The target is a GyrI-like domain-containing protein from Methanocrinis.

Target sequence: MSQYEIKIKNVPALRVASLWGKGLPFAVTVPEAYEELAAWMAKKSIPLPSGSPMGLALYYDDPASVPPEEVRFKVAMPVAAETPE

Starting nanobody, numbered sequentially along the chain: QVQLVETGGGLVQAGGSLRLSCAASGNPSSILEMGWFRQAPGKQRELVAAITSGGIAFYADSVKGRFTISRDNTKGSVYLQMNSLKPEDTAVYYCAAYWEISPNFIRDYWGRGTQVTVSS

Folding the sequences together gives this model.
């Protein structure tokens, strides 16, 4: 195991379009939420970032402690800084 | 570093059984959910089964009663016992995991798949 270089950086705030989702399994519910978010973005003519856009997903309830149907999460897609609300 | 490696695929006669295994590299305590998807030629990829870190299992209707998912949280492994196999189960089977990559952030990771072929 060689040396590693660890850095702490400031990064700019990210403008995102986001959507609440709920329920397990994440294998079903997260992709469904992304599809709904993507459909909304298309309807609003909001382009996806260039390249292979990578969505963000965050869970807000512990999947091991909360009933599966109640687990809250959010999906988000980066958008251009000038994108209207 | 996260890699998922599937094993256990192959050719089997209808009515037979196979057991798929998937091993995840990296910290297994960060894996919130593991599962199996399949894709047959000309079809969309579909969920077969998923299991939470707490052991709650979910199944596609087409496999209920025939397939059993299980996981070993300490090894970061997931298994699919496939019984009473039908030609319609022929597909590439993919292992997938939802992994906590930083506090509260999750990301899906996928294996490269293993072929299952069920002959009549």
């Amino acid at each position: 195991m060689s040396q590693y270089e660890i850095k702490i950086k400031n990064v700019p705030a990210l403008r995102v379009a986001s959507l609440w989702g709920k329920g397990l399994p994440f294998a079903v519910t997260v992709p469904e939420a992304y599809e709904e978010l993507a459909a909304w973005m298309a309807k609003k003519s909001i382009p996806l970032p260039s390249g292979s856009p990578m969505g963000l997903a965050l869970y807000y309830d512990d999947p091991a402690s909360v009933p599966p149907e109640e687990v809250r999460f959010k999906v988000a897609m980066p958008v251009a800084a000038e994108t209207p609300e | 570093q996260v890699q998922l490696v599937e094993t256990g695929g192959g050719l089997v006669q209808a009515g037979g059984s196979l057991r798929l295994s998937c091993a995840a590299s990296g910290n297994p305590s960060s894996i919130l959910e593991m599962g199996w998807f399949r894709q047959a030629p000309g079809k969309q990829r579909e969920l077969v089964a998923a299991i939470t870190s707490g052991g709650i299992a979910f199944y596609a209707d087409s496999v209920k009663g025939r397939f059993t998912i299980s996981r070993d949280n300490t090894k970061g492994s997931v298994y699919l016992q496939m019984n009473s196999l039908k030609p319609e189960d022929t597909a590439v089977y993919y292992c997938a995991a939802y992994w906590e990559i930083s506090p509260n952030f999750i990301r899906d990771y996928w294996g490269r798949g293993t072929q299952v072929t069920v002959s009549s």

All structures and binding outcomes here are computer predictions, not measurements.

Do E33W, Y98R and R107Y together reduce the binder's affinity for the target? Yes, predicted affinity falls sharply, and the starting design remains the incumbent. The binder's Glu33, in CDR1, hydrogen-bonds to the backbone of target Phe26 and Ala27. In CDR3, Tyr98 lies against target Phe26, Ala27 and Val30, while Arg107 touches target Met54. The variant has no reliable modelled position, but losing the glutamate's bonds and putting a charge on a nonpolar patch are both plausible costs.

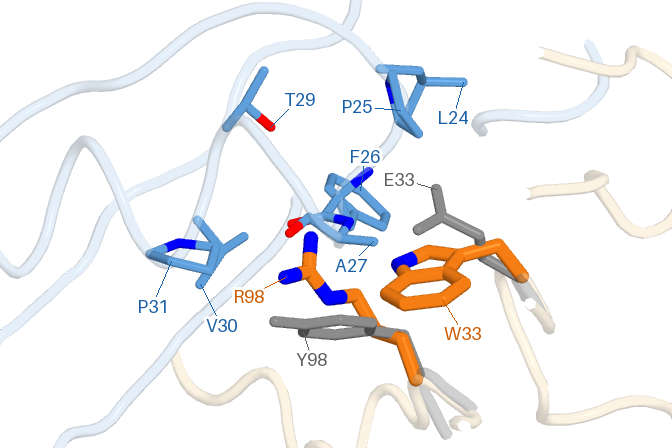
Y98R and E33W, overlaid on the earlier pose near target Phe26, Ala27 and Val30, with old side chains gray, new ones orange and target residues blue. The close-ups each come from a single predicted structure, whose polar contacts are dashed; the discussion ignores those that don't recur across predictions.

Are I56Y, N104R and I106M harmful or helpful to the complex? Helpful, by prediction, and this variant becomes the incumbent. Tyr56 in CDR2 keeps isoleucine's contact with target Pro68. Arg104 retains the backbone pairing with target Tyr59 and now bonds to the backbone of target Tyr60. Met106, like isoleucine, sits against target Phe26, Ala57 and Tyr59. Elsewhere, binder Leu32 gains target Phe26 and Pro63, and Thr52 gains target Leu24, though Arg107 leaves target Met54. A snugger overall fit may explain the gain, which cannot be assigned to one substitution.

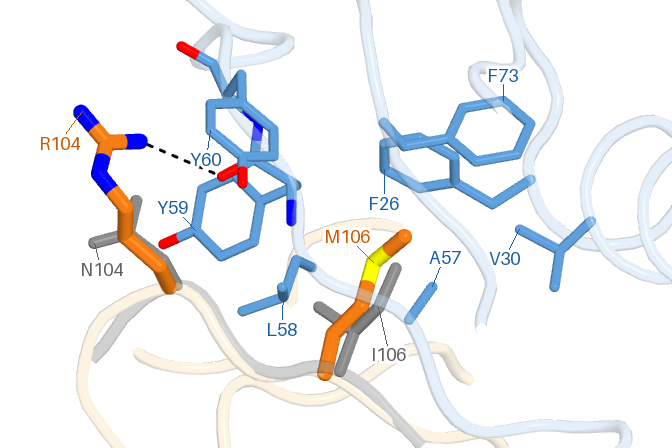
I106M and N104R beside target Phe26, Ala57, Tyr59 and Tyr60.

Which binds more strongly, the incumbent or a variant with L32Y, G54L and Y56S? The incumbent, by a wide predicted margin. Binder Leu32 nestles among target Phe26, Tyr59 and Pro63, Gly54 in CDR2 grazes target Pro63 and Ala64, and Tyr56 covers target Pro68. No dependable pose emerges for the variant. The two larger side chains may crowd the area around target Pro63, while serine offers little surface to replace a ring.

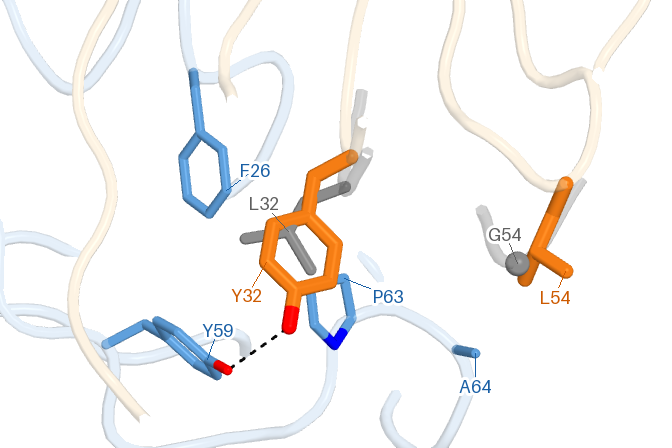
L32Y and G54L near target Phe26, Tyr59, Pro63 and Ala64.

Does a variant with S53R and R107W retain less affinity than the incumbent? Yes, it is predicted to retain far less, and it is set aside. Binder Ser53 in CDR2 only skims target Asp62, Pro63 and Ala64, and Arg107 now rests on target Leu56. The variant cannot be placed with confidence, so this round alone does not show which larger side chain is the trouble.

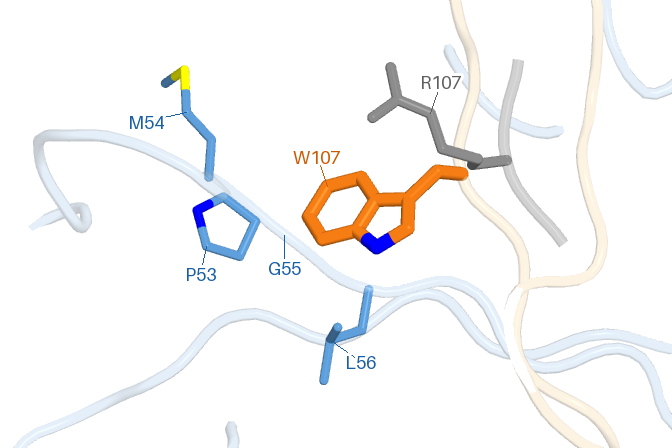
R107W beside target Met54, Gly55 and Leu56.

Is the pair S53R and S102A affinity-enhancing, affinity-reducing or neutral? It is predicted to enhance affinity, and both substitutions carry forward. Where serine hardly reached the target, Arg53 forms a salt bridge with target Asp62. Binder position 102 in CDR3 makes no lasting contact as serine or alanine, so the charge pair is the likelier source of the gain. This also casts suspicion on R107W in the previous round.

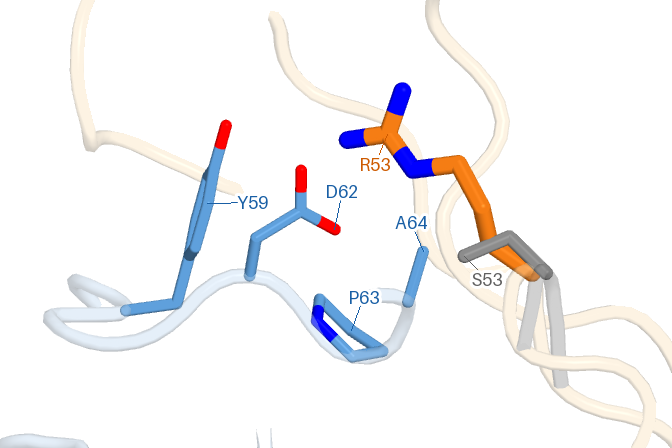
S53R near target Asp62, Pro63 and Ala64.

Would you keep or drop a variant with R53Y, R104W and M106F? Drop it, since predicted binding suffers badly. Tyrosine cannot replace the salt bridge from binder Arg53 to target Asp62. Binder Arg104 and Met106 pair through their backbones with target Tyr59 and Ala57, along the edge of a strand, where bulky rings might disturb the alignment. With no trustworthy pose for the variant, this remains an inference.

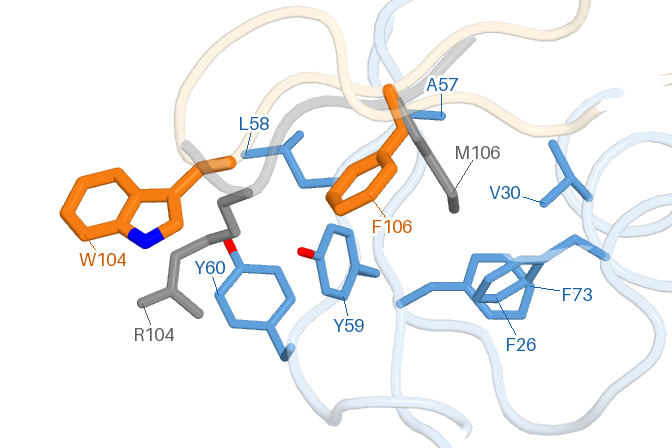
M106F and R104W, overlaid on the earlier pose near target Phe26, Ala57, Tyr59 and Tyr60.

Do L32F and R104H reduce affinity? Yes, modelled affinity decreases, and the incumbent stays. Phe32 touches the same target residues as leucine: Phe26, Tyr59 and Pro63. His104 keeps the backbone pairing with target Tyr59 and adds a bond to it, but loses arginine's packing against target Tyr60. New contacts elsewhere, including a backbone link from binder Asp108 to target Gly55, do not compensate.

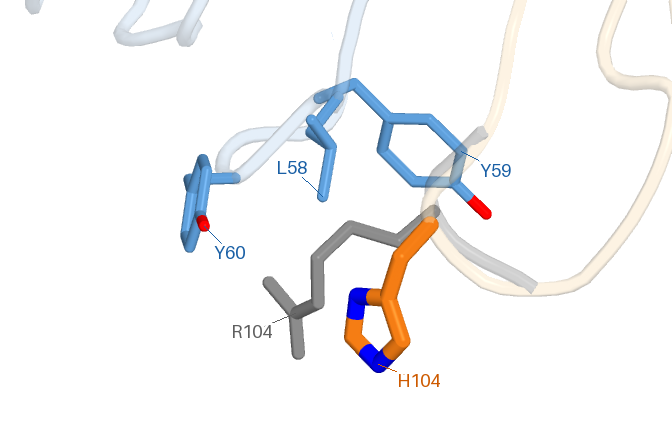
R104H beside target Leu58, Tyr59 and Tyr60.

Do G54K and Y98F harm or help the complex? They are predicted to harm it greatly, and neither is kept. Phe98 preserves tyrosine's contacts with target Phe26, Ala27 and Val30, and Lys54 rests on target Ala64, which glycine only grazed. However, binder Arg53 loses its salt bridge, Leu32 leaves target Phe26, and Arg104 leaves target Tyr60. Lysine may unsettle the CDR2 loop next to Arg53, although the missing tyrosine hydroxyl could also matter.

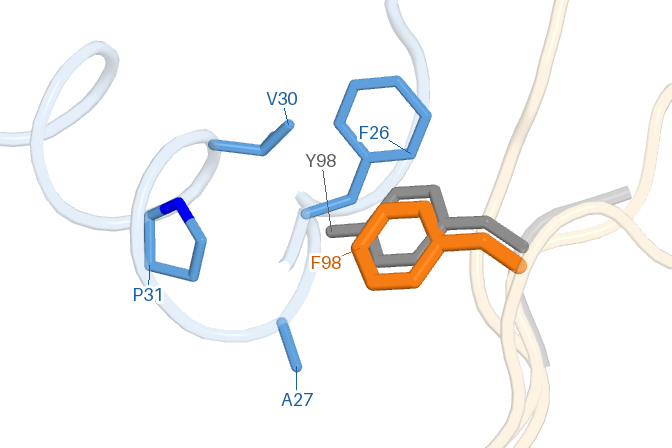
Y98F beside target Phe26, Ala27 and Val30.

How does a variant with F58N, R104I and F105W rank against the incumbent? It is predicted to bind much more weakly and is discarded. Binder Phe58 in CDR2 covers target Leu24, Pro25 and Pro68, a nonpolar surface poorly suited to asparagine. Binder Arg104 lies along target Tyr59 and Tyr60, and Phe105 against target Leu56 and Leu58. The variant finds no convincing pose, so the effects of reshaping CDR3 and removing the CDR2 ring cannot be separated.

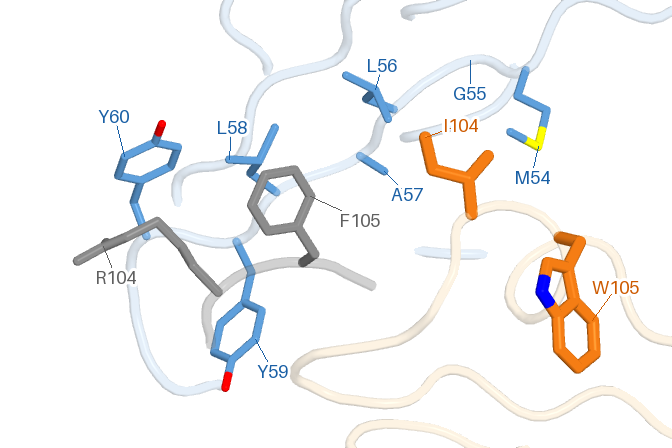
R104I and F105W, overlaid on the earlier pose along target Leu56 through Tyr60.

Does a variant with Y98W, W99V and D108F hold less affinity than the incumbent? No, it is predicted to hold more, and it takes over. Trp98 keeps target Phe26 and Val30 and trades Ala27 for Ala57, so its broader ring spans the target's helix and strand. Binder positions 99 and 108, also in CDR3, have no steady target contact before or after. Nearby, framework Leu47 picks up target Ala27, Tyr56 gains target Leu24, and Phe58 moves from target Leu24 and Pro68 to Val28. Tryptophan is the most direct explanation, but the other two substitutions may help shape the loop.

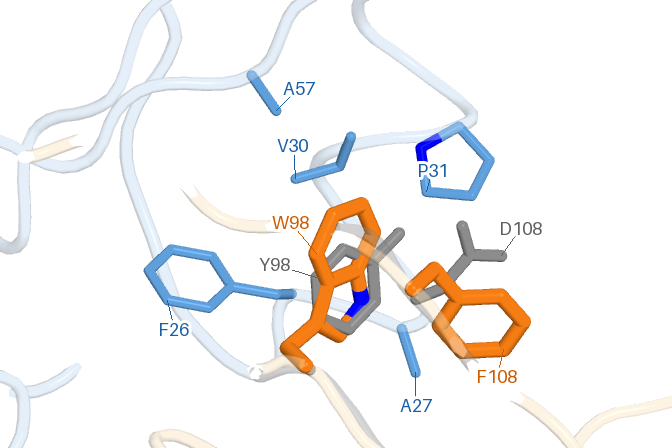
Y98W and D108F with target Phe26, Ala27, Val30 and Ala57.

Do G54P and F105Y count as enhancing, reducing or neutral? Reducing, according to the prediction, so the incumbent stands. Pro54 presses on target Pro63 and Ala64, which glycine merely brushed, and Tyr105 keeps phenylalanine's contact with target Leu58. Yet binder Leu32, Leu47 and Tyr56 lose target Phe26, Ala27 and Leu24, respectively. A stiffer CDR2 or the added hydroxyl may shift the fit.

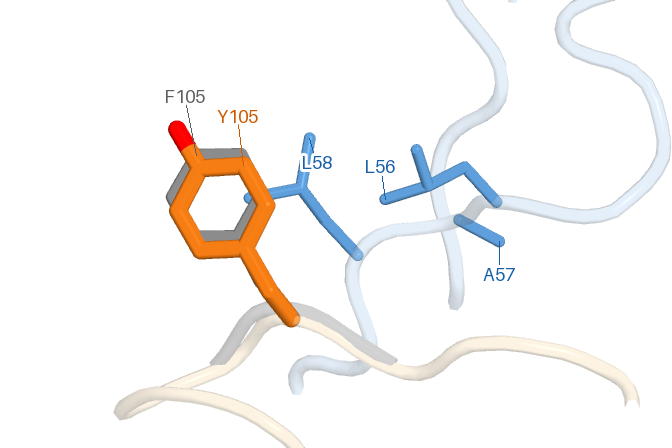
F105Y beside target Leu56, Ala57 and Leu58.

Is a variant with L32F and R104D one to keep or drop? Drop it, as modelled binding weakens. Phe32 again matches leucine's contacts with target Phe26, Tyr59 and Pro63. Asp104 maintains the backbone pairing with target Tyr59 but no longer lies against target Tyr60. Its short, negative side chain may be a poor substitute for arginine beside an aromatic ring.

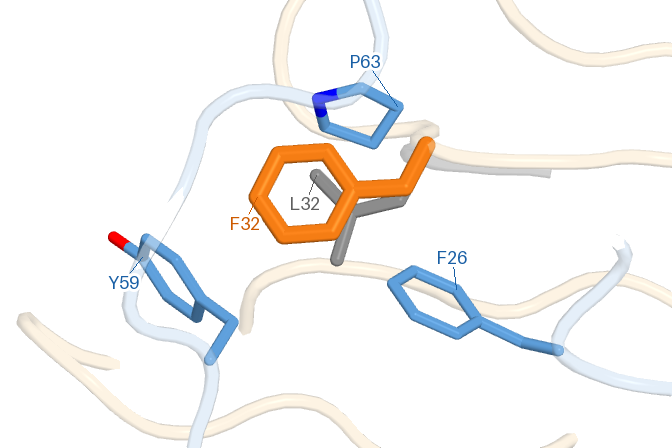
L32F among target Phe26, Tyr59 and Pro63.

Do L32F, G54V and R104M lower affinity? Yes, affinity is expected to decrease, and the incumbent is unchanged. Phe32 keeps leucine's partners, Val54 settles on target Ala64, and Met104 preserves both the pairing with target Tyr59 and the packing on Tyr60. Binder Phe58 replaces Tyr56 on target Leu24 and leaves target Val28. Losing target Tyr60 therefore cannot explain all three setbacks involving L32F. The phenylalanine may fit less well, but each of those variants also lacks Arg104.

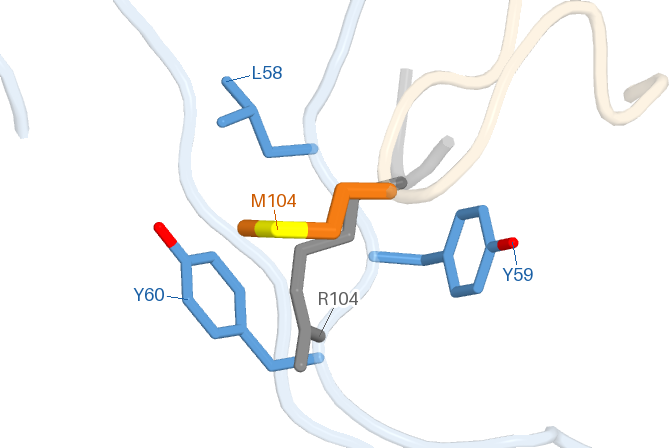
R104M beside target Leu58, Tyr59 and Tyr60.

Are E33I, Y56M and F105N harmful or helpful? Very harmful in the prediction, and they go no further. Isoleucine cannot reproduce binder Glu33's hydrogen bonds to the backbone of target Phe26 and Ala27. The other substitutions remove the binder's rings from target Leu24 and Pro68, and from target Leu58. Any of these losses could contribute, and the variant has no reliable pose to distinguish them.

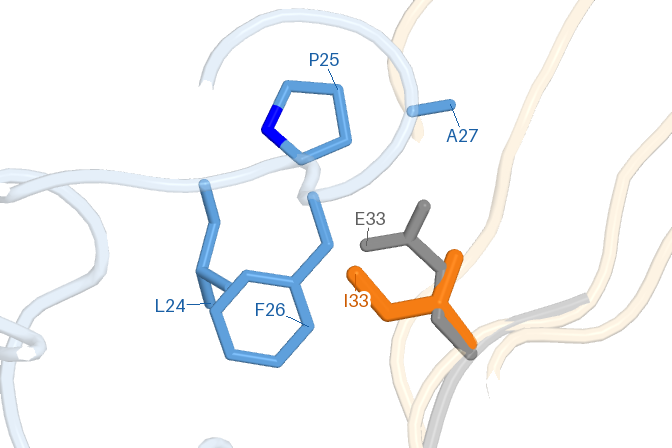
E33I, overlaid on the earlier pose near target Pro25, Phe26 and Ala27.

Which is the stronger binder, a variant with L32V, Y56I and W98L or the incumbent? The incumbent is predicted to be far stronger. Binder Leu32 and Trp98 both meet target Phe26, and Tyr56 covers target Leu24 and Pro68. All three replacements are hydrophobic but smaller, so they may leave gaps, though the variant's placement is too uncertain to tell. Isoleucine at binder position 56 gave a pose in the starting design, making it an unlikely sole cause.

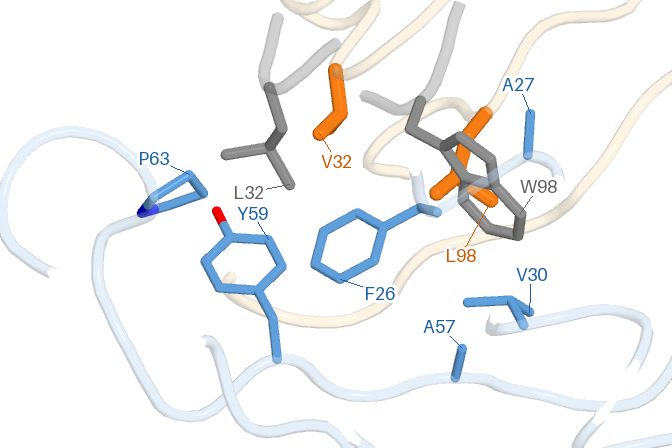
W98L and L32V near target Phe26, Val30, Ala57, Tyr59 and Pro63.

Does a variant with E33K, G54I and Y56W retain less affinity? Yes, much less by prediction, so it is rejected. Lysine reverses the charge of binder Glu33 and cannot accept hydrogen bonds from the backbone of target Phe26 and Ala27. Isoleucine adds bulk near target Pro63, and tryptophan enlarges the ring facing target Leu24 and Pro68. As with the other variants lacking Glu33, no credible pose appears.

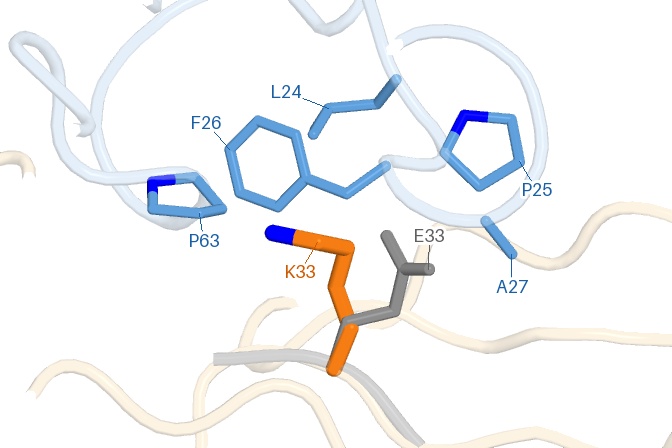
E33K, overlaid on the earlier pose near target Pro25, Phe26 and Ala27.

How would you classify L32M, T52I and W98F: enhancing, reducing or neutral? Strongly reducing, as modelled, and the incumbent holds. Met32 keeps target Tyr59 and Pro63 but loses Phe26. Ile52 in CDR2 adds target Pro63 to threonine's contact with Leu24. Phe98 keeps target Phe26 and Val30 but touches Ala27 instead of Ala57, while binder Leu47, Tyr56 and Phe58 each lose a contact gained alongside Trp98. Poorer packing around target Phe26 is a plausible cause.

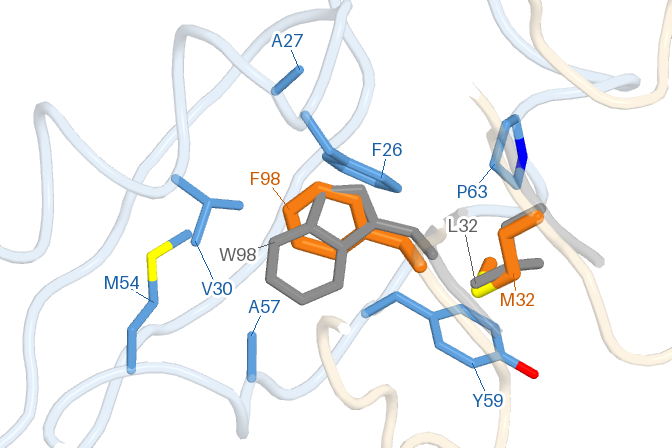
W98F and L32M near target Phe26, Ala27, Ala57, Tyr59 and Pro63.

The best design overall carries S53R, I56Y, Y98W, W99V, S102A, N104R, I106M and D108F. It is predicted to bind far better than the starting nanobody, with a confidently modelled interface.

Final sequence: QVQLVETGGGLVQAGGSLRLSCAASGNPSSILEMGWFRQAPGKQRELVAAITRGGYAFYADSVKGRFTISRDNTKGSVYLQMNSLKPEDTAVYYCAAWVEIAPRFMRFYWGRGTQVTVSS

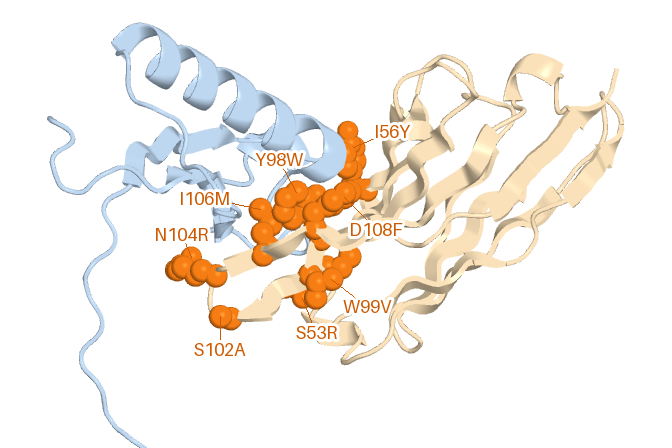
The whole final complex, with the target pale blue, the binder pale orange and side chains that differ from the start as orange spheres.

What does this target want from a binder? The predictions favor close hydrophobic packing around target Phe26 and Tyr59, supplied by binder Leu32, Trp98 and Met106. They favor a hydrogen-bond acceptor, Glu33, facing the backbone of target Phe26 and Ala27, and a positive side chain, Arg53, within reach of target Asp62. CDR3 does best with Arg104 and Met106 pairing through their backbones with the target's strand, Arg104 also lying on target Tyr60, Glu100 bonding to target Tyr59, and Phe105 covering target Leu58. Binder Tyr56 and Phe58 provide aromatic cover for target Leu24, Pro25, Val28 and Pro68.

The predictions argue against replacing the binder's Glu33, Leu32 or Arg104, adding a side chain at Gly54, shrinking Trp98, or putting a large ring at position 107. Because substitutions always came in groups, these are recurring patterns rather than verdicts on single residues.